# Shaping a minibinder against the flagellar chaperone FliS

The starting design is an 84-residue minibinder that rests its third helix against helices of FliS, a flagellar secretion chaperone from Bacillota.

Target sequence: MPENPYQKYKKTRFETANREKLILMLYEGAIKSLNHAKKGMEEDNIELINESLKKSQDIINELMVSLNPEAGEIATNLYSLYDYMQRRLIEANLKKEIEPVKEVKKMVEELHETWKEAMLQVHKTKYAGQKKQGGFSLEG

Starting design: SEEEDKKFFKNLAKKALKAAEKVLKKYKEDGGDPEIIKKMEKEAEKIAKEIKKAKSKDEAIKVLIKALFLAILALFFYAYLINN

Backbone model:
């Protein structure tokens, strides 16, 4: 199917978004899809479970492929954490268990808050110095 | 198992903390802000103690995220330093 103007607009806007905001948006999307998966488990809605867990895994995969290898061991550690999340969500879907979903959701929520706090600290430094900020080395 | 997961995440936390300390060392060597260095070294010491004390998978994951936070913050401050 050819790309329509609305899809083109969304892609361009996404690509011009601040790299820091992109990471936050991915975490927010993952939390939303994990909440849908939790609801699916609670309602025994197999279709909702499958759709929402697939979405969650796609978002986590996007986080994994966006890691900047030049960040070295920090990127490797984040990759290992995301890989653990993937394995837990696969288990959750195979066994239709809610607990791995809750675990991954809690981990994503903590990472989301961690990134927000880090960006706030850098933002305060930028205001104080009025200096040009370098790019995020963790984004690929 | 829970014990295997705990060990895995404690080891990851140690690696993340070491990475943070490595970046912080570069930051310090390249003339980084002394107040930022002092605060981050103090937090690194606190995290090291928390890694040793972690008794569960959940505690190990929490301390790993703290170590990753420190590492990410160190990278941001270092990137800021070298672009000025």
């Amino acid at each position: 199917m050819p790309e329509n103007p609305y899809q083109k607009y969304k892609k361009t806007r996404f690509e011009t978004a601040n790299r820091e905001k992109l990471i936050l948006m991915l975490y927010e999307g993952a939390i939303k899809s994990l909440n849908h998966a939790k609801k699916g488990m609670e309602e025994d809605n197999i279709e909702l479970i499958n759709e929402s867990l697939k979405k969650s895994q796609d978002i986590i995969n996007e986080l994994m492929v966006s890691l900047n290898p030049e960040a070295g061991e920090i990127a490797t550690n984040l990759y290992s954490l995301y890989d653990y999340m993937q394995r837990r969500l696969i288990e959750a879907n195979l066994k239709k268990e809610i607990e791995p979903v809750k675990e991954v959701k809690k981990m994503v929520e903590e990472l989301h808050e961690t990134w927000k706090e880090a960006m706030l600290q850098v933002h305060k430094t930028k205001y104080a110095g009025q200096k040009k900020q370098g790019g995020f080395s963790l984004e690929g | 198992s829970e014990e295997e997961d705990k060990k895995f995440f404690k080891n990851l936390a140690k690696k993340a903390l070491k990475a943070a300390e490595k970046v912080l060392k570069k930051y310090k060597e390249d003339g980084g802000d002394p107040e930022i260095i002092k605060k981050m070294e103090k937090e690194a010491e606190k995290i090291a103690k928390e890694i040793k004390k972690a008794k569960s998978k959940d505690e190990a994951i929490k301390v790993l995220i703290k170590a990753l936070f420190l590492a990410i913050l160190a990278l941001f401050f270092y990137a800021y330093l070298i672009n000025n």

Along binder helix 3, I61, I65, L68 and I72 meet target M107, L111, L78 and W115, while F76 and F77 reach target V122 and T125. From helix 1, binder F9 leans on target Y84. All structures and binding effects here are computed, and none has been measured experimentally.

## The two contacting helices

Would the F9Q/L75Q candidate be preferred over the starting design for engaging FliS? No, the start is predicted to bind better. Binder Q9 trades packing on target Y84 for a hydrogen bond, and Q75 keeps target I74 but loses L138. Replacing nonpolar surface with amides probably costs something, though the two effects cannot be separated.

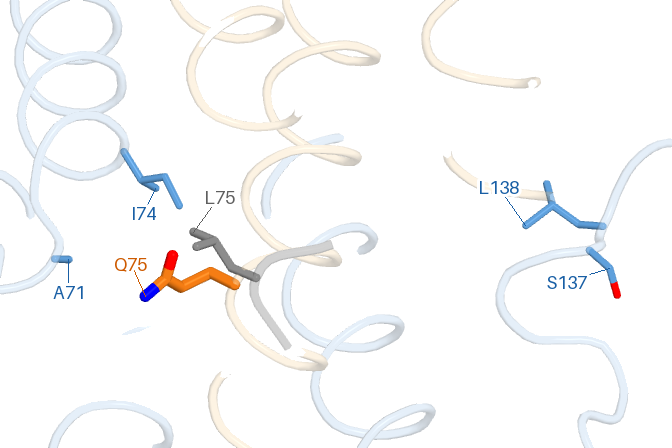
L75Q near target I74 and L138, with the old side chain gray, the new one orange and target residues blue. Here and below, any dashes link polar atoms that lie close in one sampled model; the description keeps to bonds found in a majority of the models.

Does D5E/Y80K make the binder stick better? No, modeled binding is worse. Binder position 5 only grazes target Y84 either way. Binder Y80 brushes target K126, Q130, K132 and Q133, whereas lysine brushes V122 and K126. Such faint contacts leave the decline unexplained.

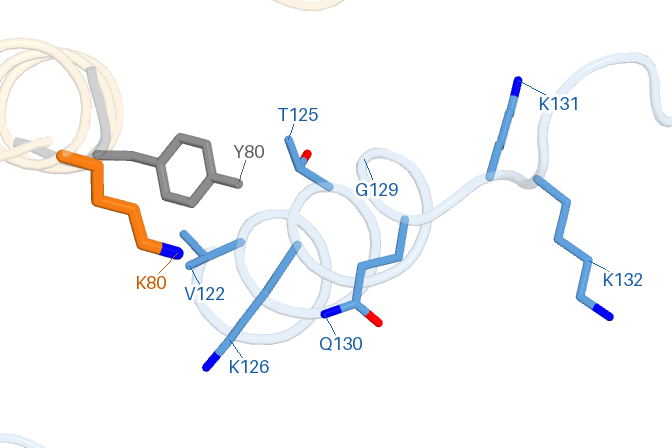
Y80K beside target V122, K126 and Q130.

What happens to binding if we introduce L12Y? It is predicted to decrease. Binder L12 only skims target N77 and S80; tyrosine packs against both and hydrogen-bonds to S80. Binder I65, however, loses target L111, so the larger ring may disturb the seating of helix 3.

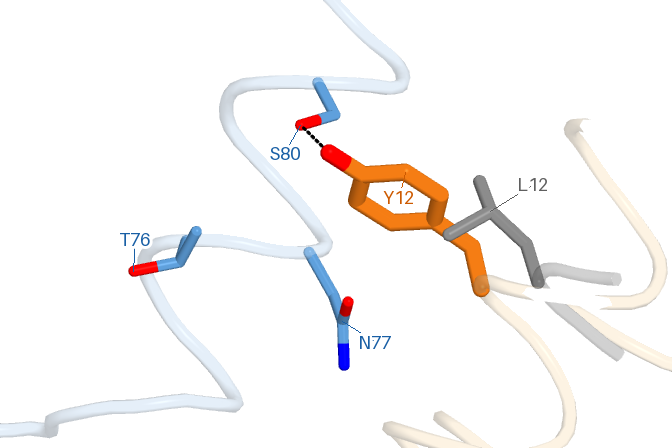
L12Y with target T76, N77 and S80.

Does K15H bind better or worse than the start? Neither, the prediction is about the same. Lysine and histidine both sit at the fringe of target E73 and N77, with apparently little to gain or lose.

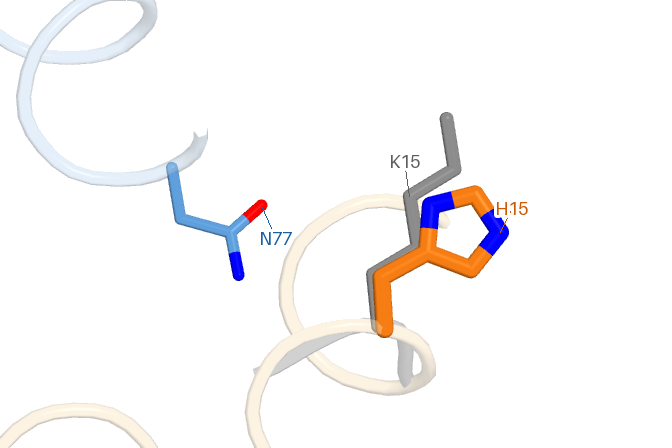
K15H next to target N77.

Would I61V/L73I be preferred? No, neither design is predicted to bind better. The shorter binder V61 still reaches target M107, while I73 keeps target A118 and gives up Q121. Both substitutions preserve nonpolar character, which may be why they are tolerated.

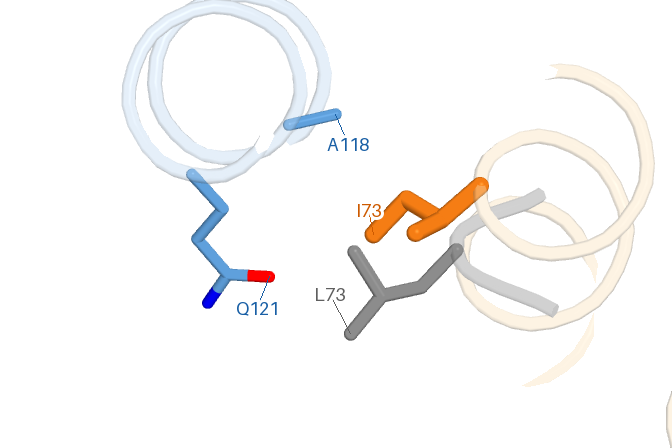
L73I facing target A118 and Q121.

Does L12Q/N83I strengthen the hold on FliS? No, computed binding worsens. Binder Q12 turns glancing contacts into hydrogen bonds with target N77 and S80, while binder position 83 has no lasting contact in either form. An amide must shed water to make such bonds, so they may bring no net gain.

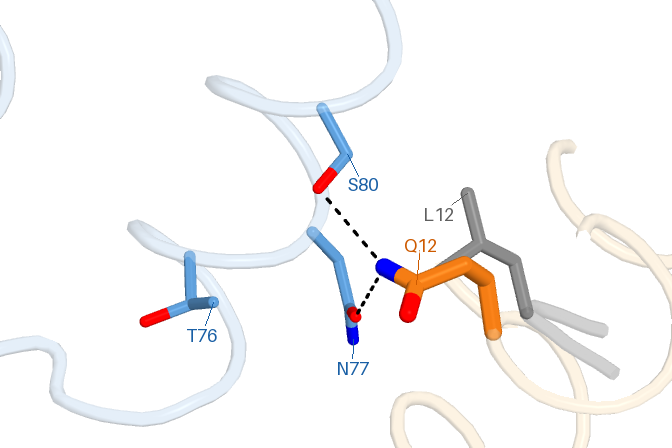
L12Q with target T76, N77 and S80.

## Helix 3 and its helix 1 neighbors

What happens when we introduce L68A? Predicted binding falls sharply. Binder L68 lies against target N77 and L78, and with alanine the binder can no longer be placed reliably. Removing three carbons probably leaves a gap in the heart of the interface.

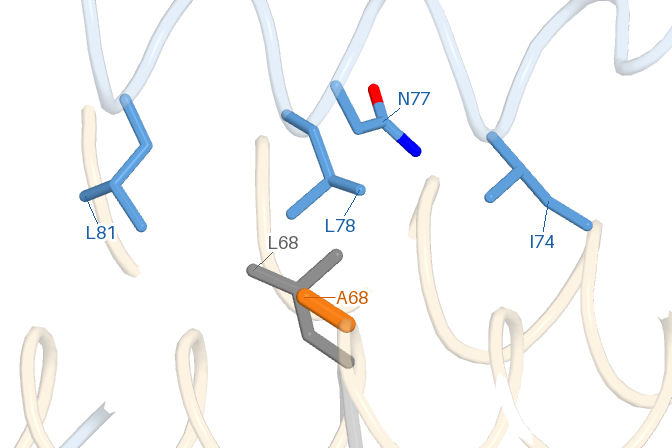
L68A among target I74, N77, L78 and L81.

Does A74T/F77Y bind better or worse than the start? Better, according to the prediction, and it becomes the current lead. Binder Y77 keeps phenylalanine's contact with target T125 and adds V122, while binder F76 gains target M119. Binder position 74 has no stable target contact before or after. Broader packing is a plausible cause, but the credit belongs to the pair.

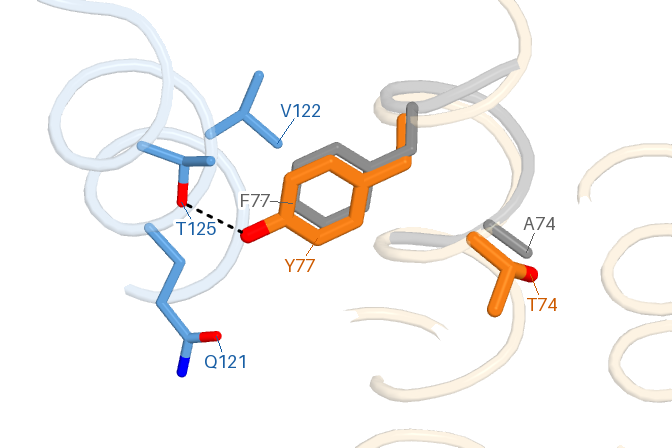
A74T/F77Y with target Q121, V122 and T125.

Would L68A/L75I be preferred over the current lead? No, the lead is expected to bind far better. Its L68 and L75 rest on target L78 and I74, whereas the candidate has no dependable bound arrangement. L68A alone does similar damage, so we learn little about L75I.

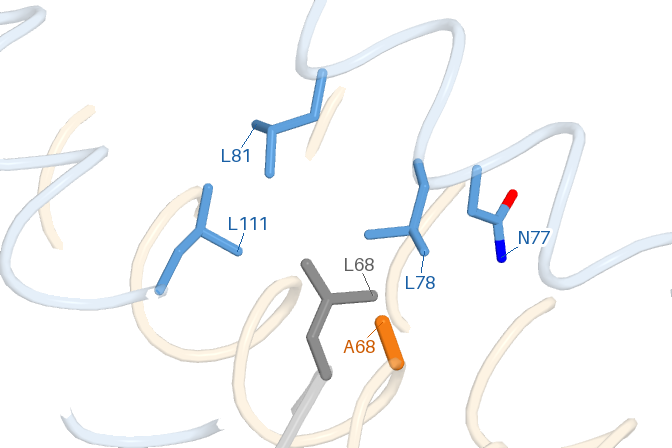
L68A among target N77, L78, L81 and L111.

Does L12H help the binder stick? No, it weakens modeled binding. In the current lead, L12 packs against target N77 and S80; histidine keeps both and adds a hydrogen bond to N77. Tyrosine, glutamine and histidine all add hydrogen bonds here in candidates that fare worse, suggesting that this spot suits a nonpolar leucine.

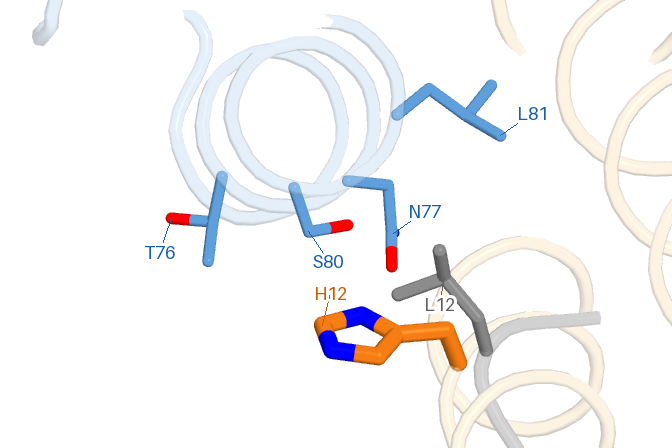
L12H beside target N77, S80 and L81.

What does I65F do to binding? Predicted binding increases greatly, and this candidate becomes the current lead. Binder I65 touches target E110 and L111; phenylalanine keeps these and extends to L81 and M107. Binder F8 and L12 also gain contacts with target Y84 and L81. The ring seems to fill nonpolar space that isoleucine leaves open.

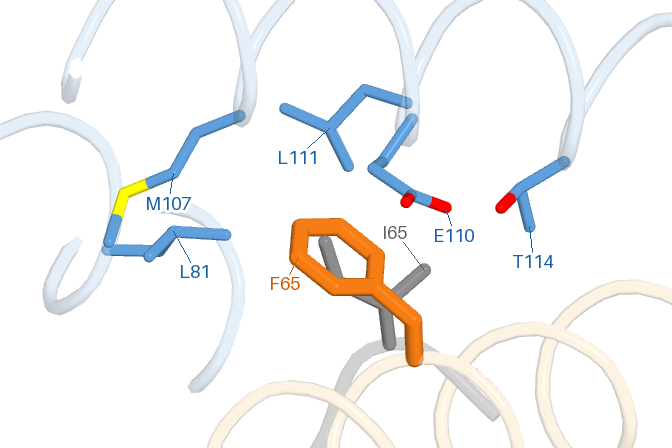
I65F among target L81, M107, E110 and L111.

Is A16T/F76L better or worse than the current lead? Better; modeled binding improves, and both substitutions carry forward. Binder T16 hydrogen-bonds to target N77, which alanine hardly reaches. Binder L76 retains target A118, M119 and V122 while releasing E20 and W115. The new bond, an easier fit for the smaller side chain, or both could be responsible.

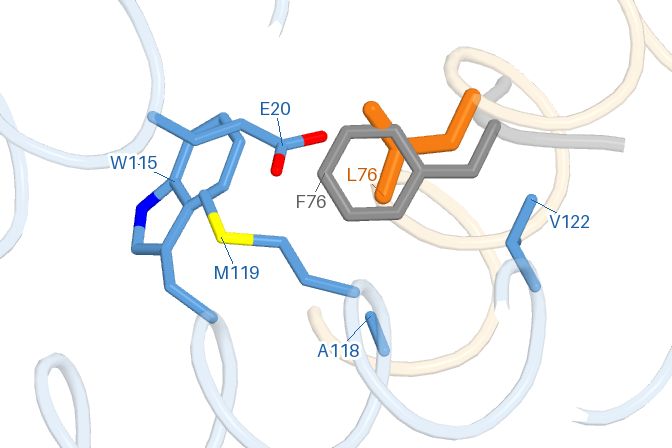
F76L with target E20, W115, A118, M119 and V122.

Would F65M/F69I engage FliS better than the current lead? No, its predicted binding is far weaker. Binder M65 keeps target E110 and L111 but loses M107. Binder I69 holds only target T114, where phenylalanine also covers E117 and A118. Thinning the packing on consecutive helical turns is the likely cause, though each substitution's share is unknown.

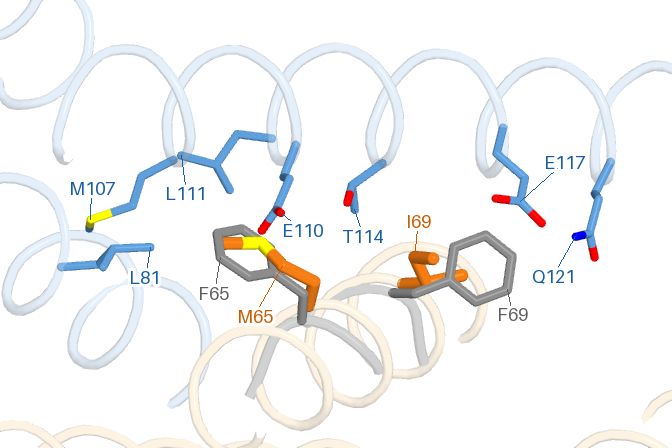
F65M/F69I facing target M107, L111, T114 and E117.

## Around the rim of the interface

Does F9Y/Y80R make the binder stick better? No, computed binding stays roughly where it is. Binder Y9 keeps its packing and adds hydrogen bonds to target Y84 and E103. Binder R80 replaces light contacts with closer packing and hydrogen bonds to target T125 and the V122 backbone. Losses elsewhere, including binder K57's bond to target Y84, may cancel these gains.

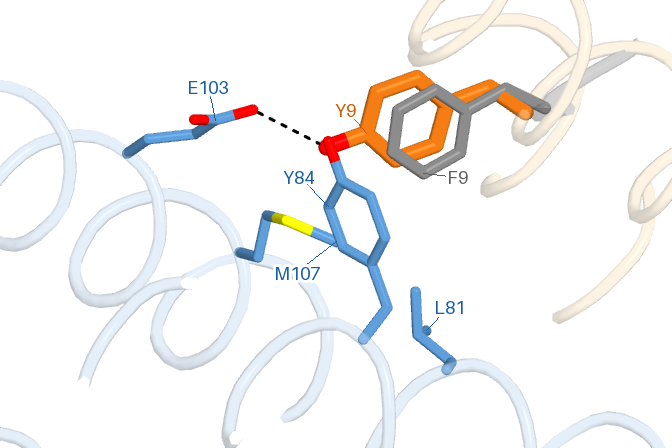
F9Y near target Y84, E103 and M107.

What happens if we introduce F9L/D30A? Predicted binding stays put. Binder L9 meets target Y84 and M107 just as phenylalanine does, and binder position 30 makes no sustained contact either way. An aromatic ring appears optional at position 9.

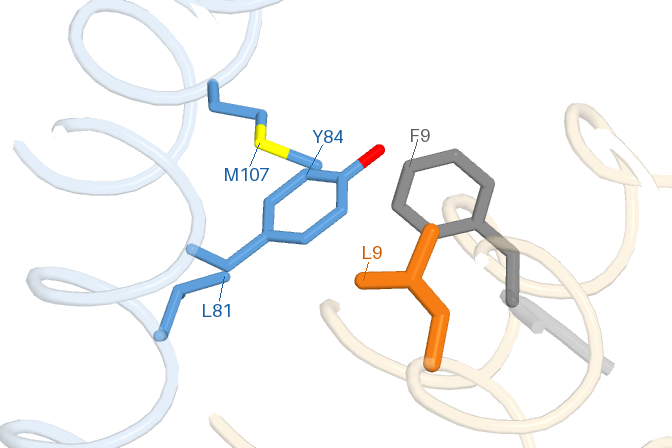
F9L near target L81, Y84 and M107.

Does K15N bind better or worse than the current lead? Neither, the estimate is about the same. Binder position 15 keeps its backbone hydrogen bond with target N77, an interaction that apparently does not depend on lysine.

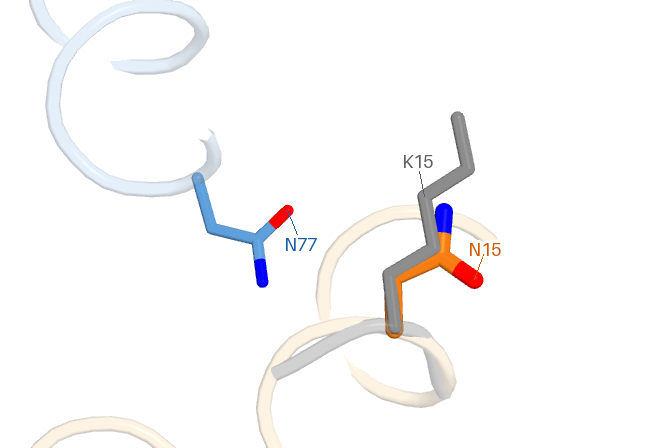
K15N next to target N77.

Would K57E be preferred over the current lead? No, neither has a predicted advantage. Binder K57 hydrogen-bonds to target Y84 and forms a salt bridge with E103; glutamate loses both and brings two negative charges together. Water may screen charges at this edge enough to soften the reversal.

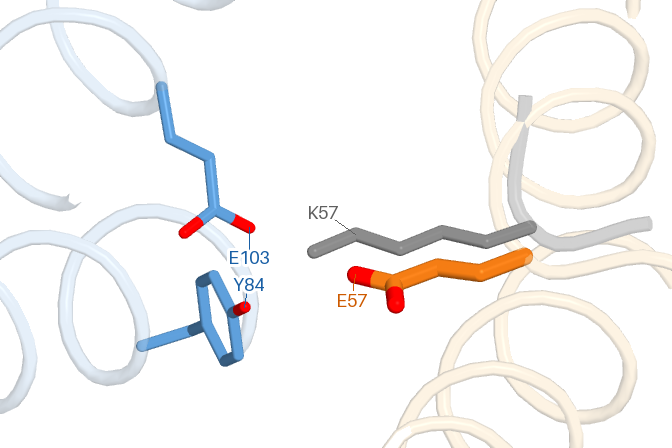
K57E with target Y84 and E103.

Does F69L tighten the grip on FliS? No, modeled binding is roughly unchanged. Binder L69 covers target T114, E117 and A118, as phenylalanine does. Isoleucine in the earlier pair reaches only the first of these, so shape may matter more here than aromaticity.

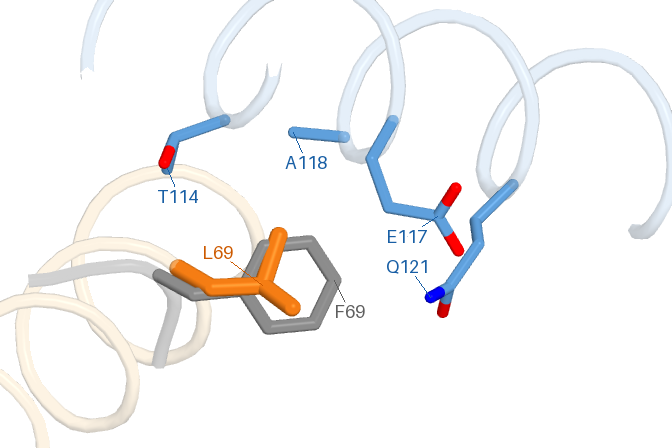
F69L against target T114, E117 and A118.

What happens to binding with A20T? It is expected to hold steady, and the current lead stays. Alanine and threonine both merely graze target I74, so the added hydroxyl and methyl groups seem to find little to do.

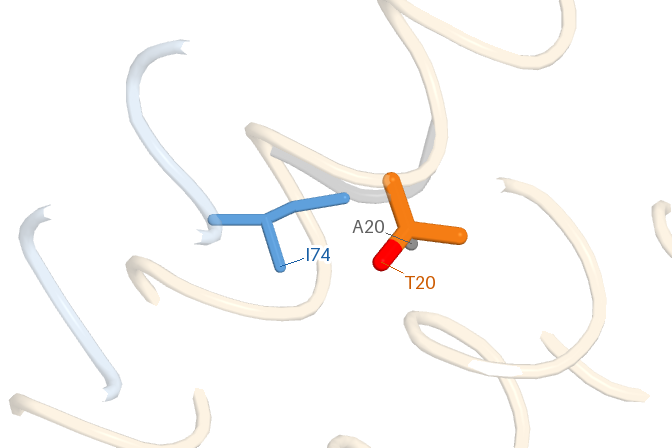
A20T near target I74.

## The interface as a whole

The best design overall carries A16T/I65F/A74T/F76L/F77Y. It is predicted to bind far better than the start, with a confidently modeled interface.

Final design: SEEEDKKFFKNLAKKTLKAAEKVLKKYKEDGGDPEIIKKMEKEAEKIAKEIKKAKSKDEAIKVLFKALFLAILTLLYYAYLINN

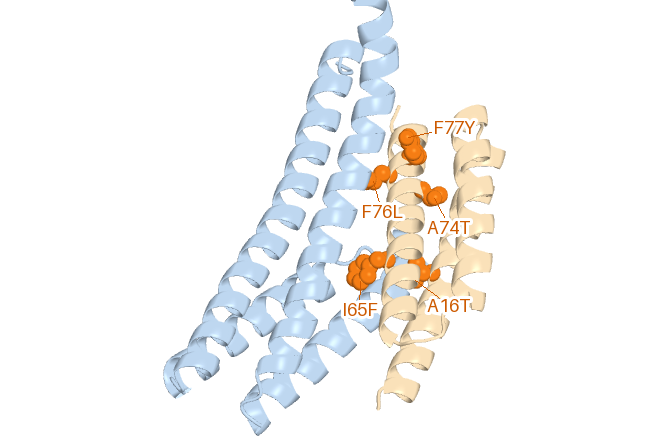
The final complex, with FliS pale blue, the binder pale orange and side chains that differ from the start as orange spheres.

So what does FliS want from a binder? The predictions favor a continuous nonpolar face on helix 3, built around leucine at 68 against target L78 and phenylalanine at 65 against target M107, E110 and L111. Binder position 69 accepts phenylalanine or leucine. Farther along, binder L76 and Y77 cover the surface around target V122, each favored as part of a pair, with T16 and T74 respectively. On helix 1, the predictions favor leucine at 12, threonine at 16 bonding to target N77, and a sizeable, largely nonpolar residue at 9.

They argue against shrinking binder L68 to alanine, putting polar side chains at 12, and the pairs F9Q/L75Q, D5E/Y80K and F65M/F69I. Binder positions 15, 20 and 57 tolerate the substitutions tried. In these models, well-fitted nonpolar packing is a more dependable guide than added hydrogen bonds or charge pairing at the rim.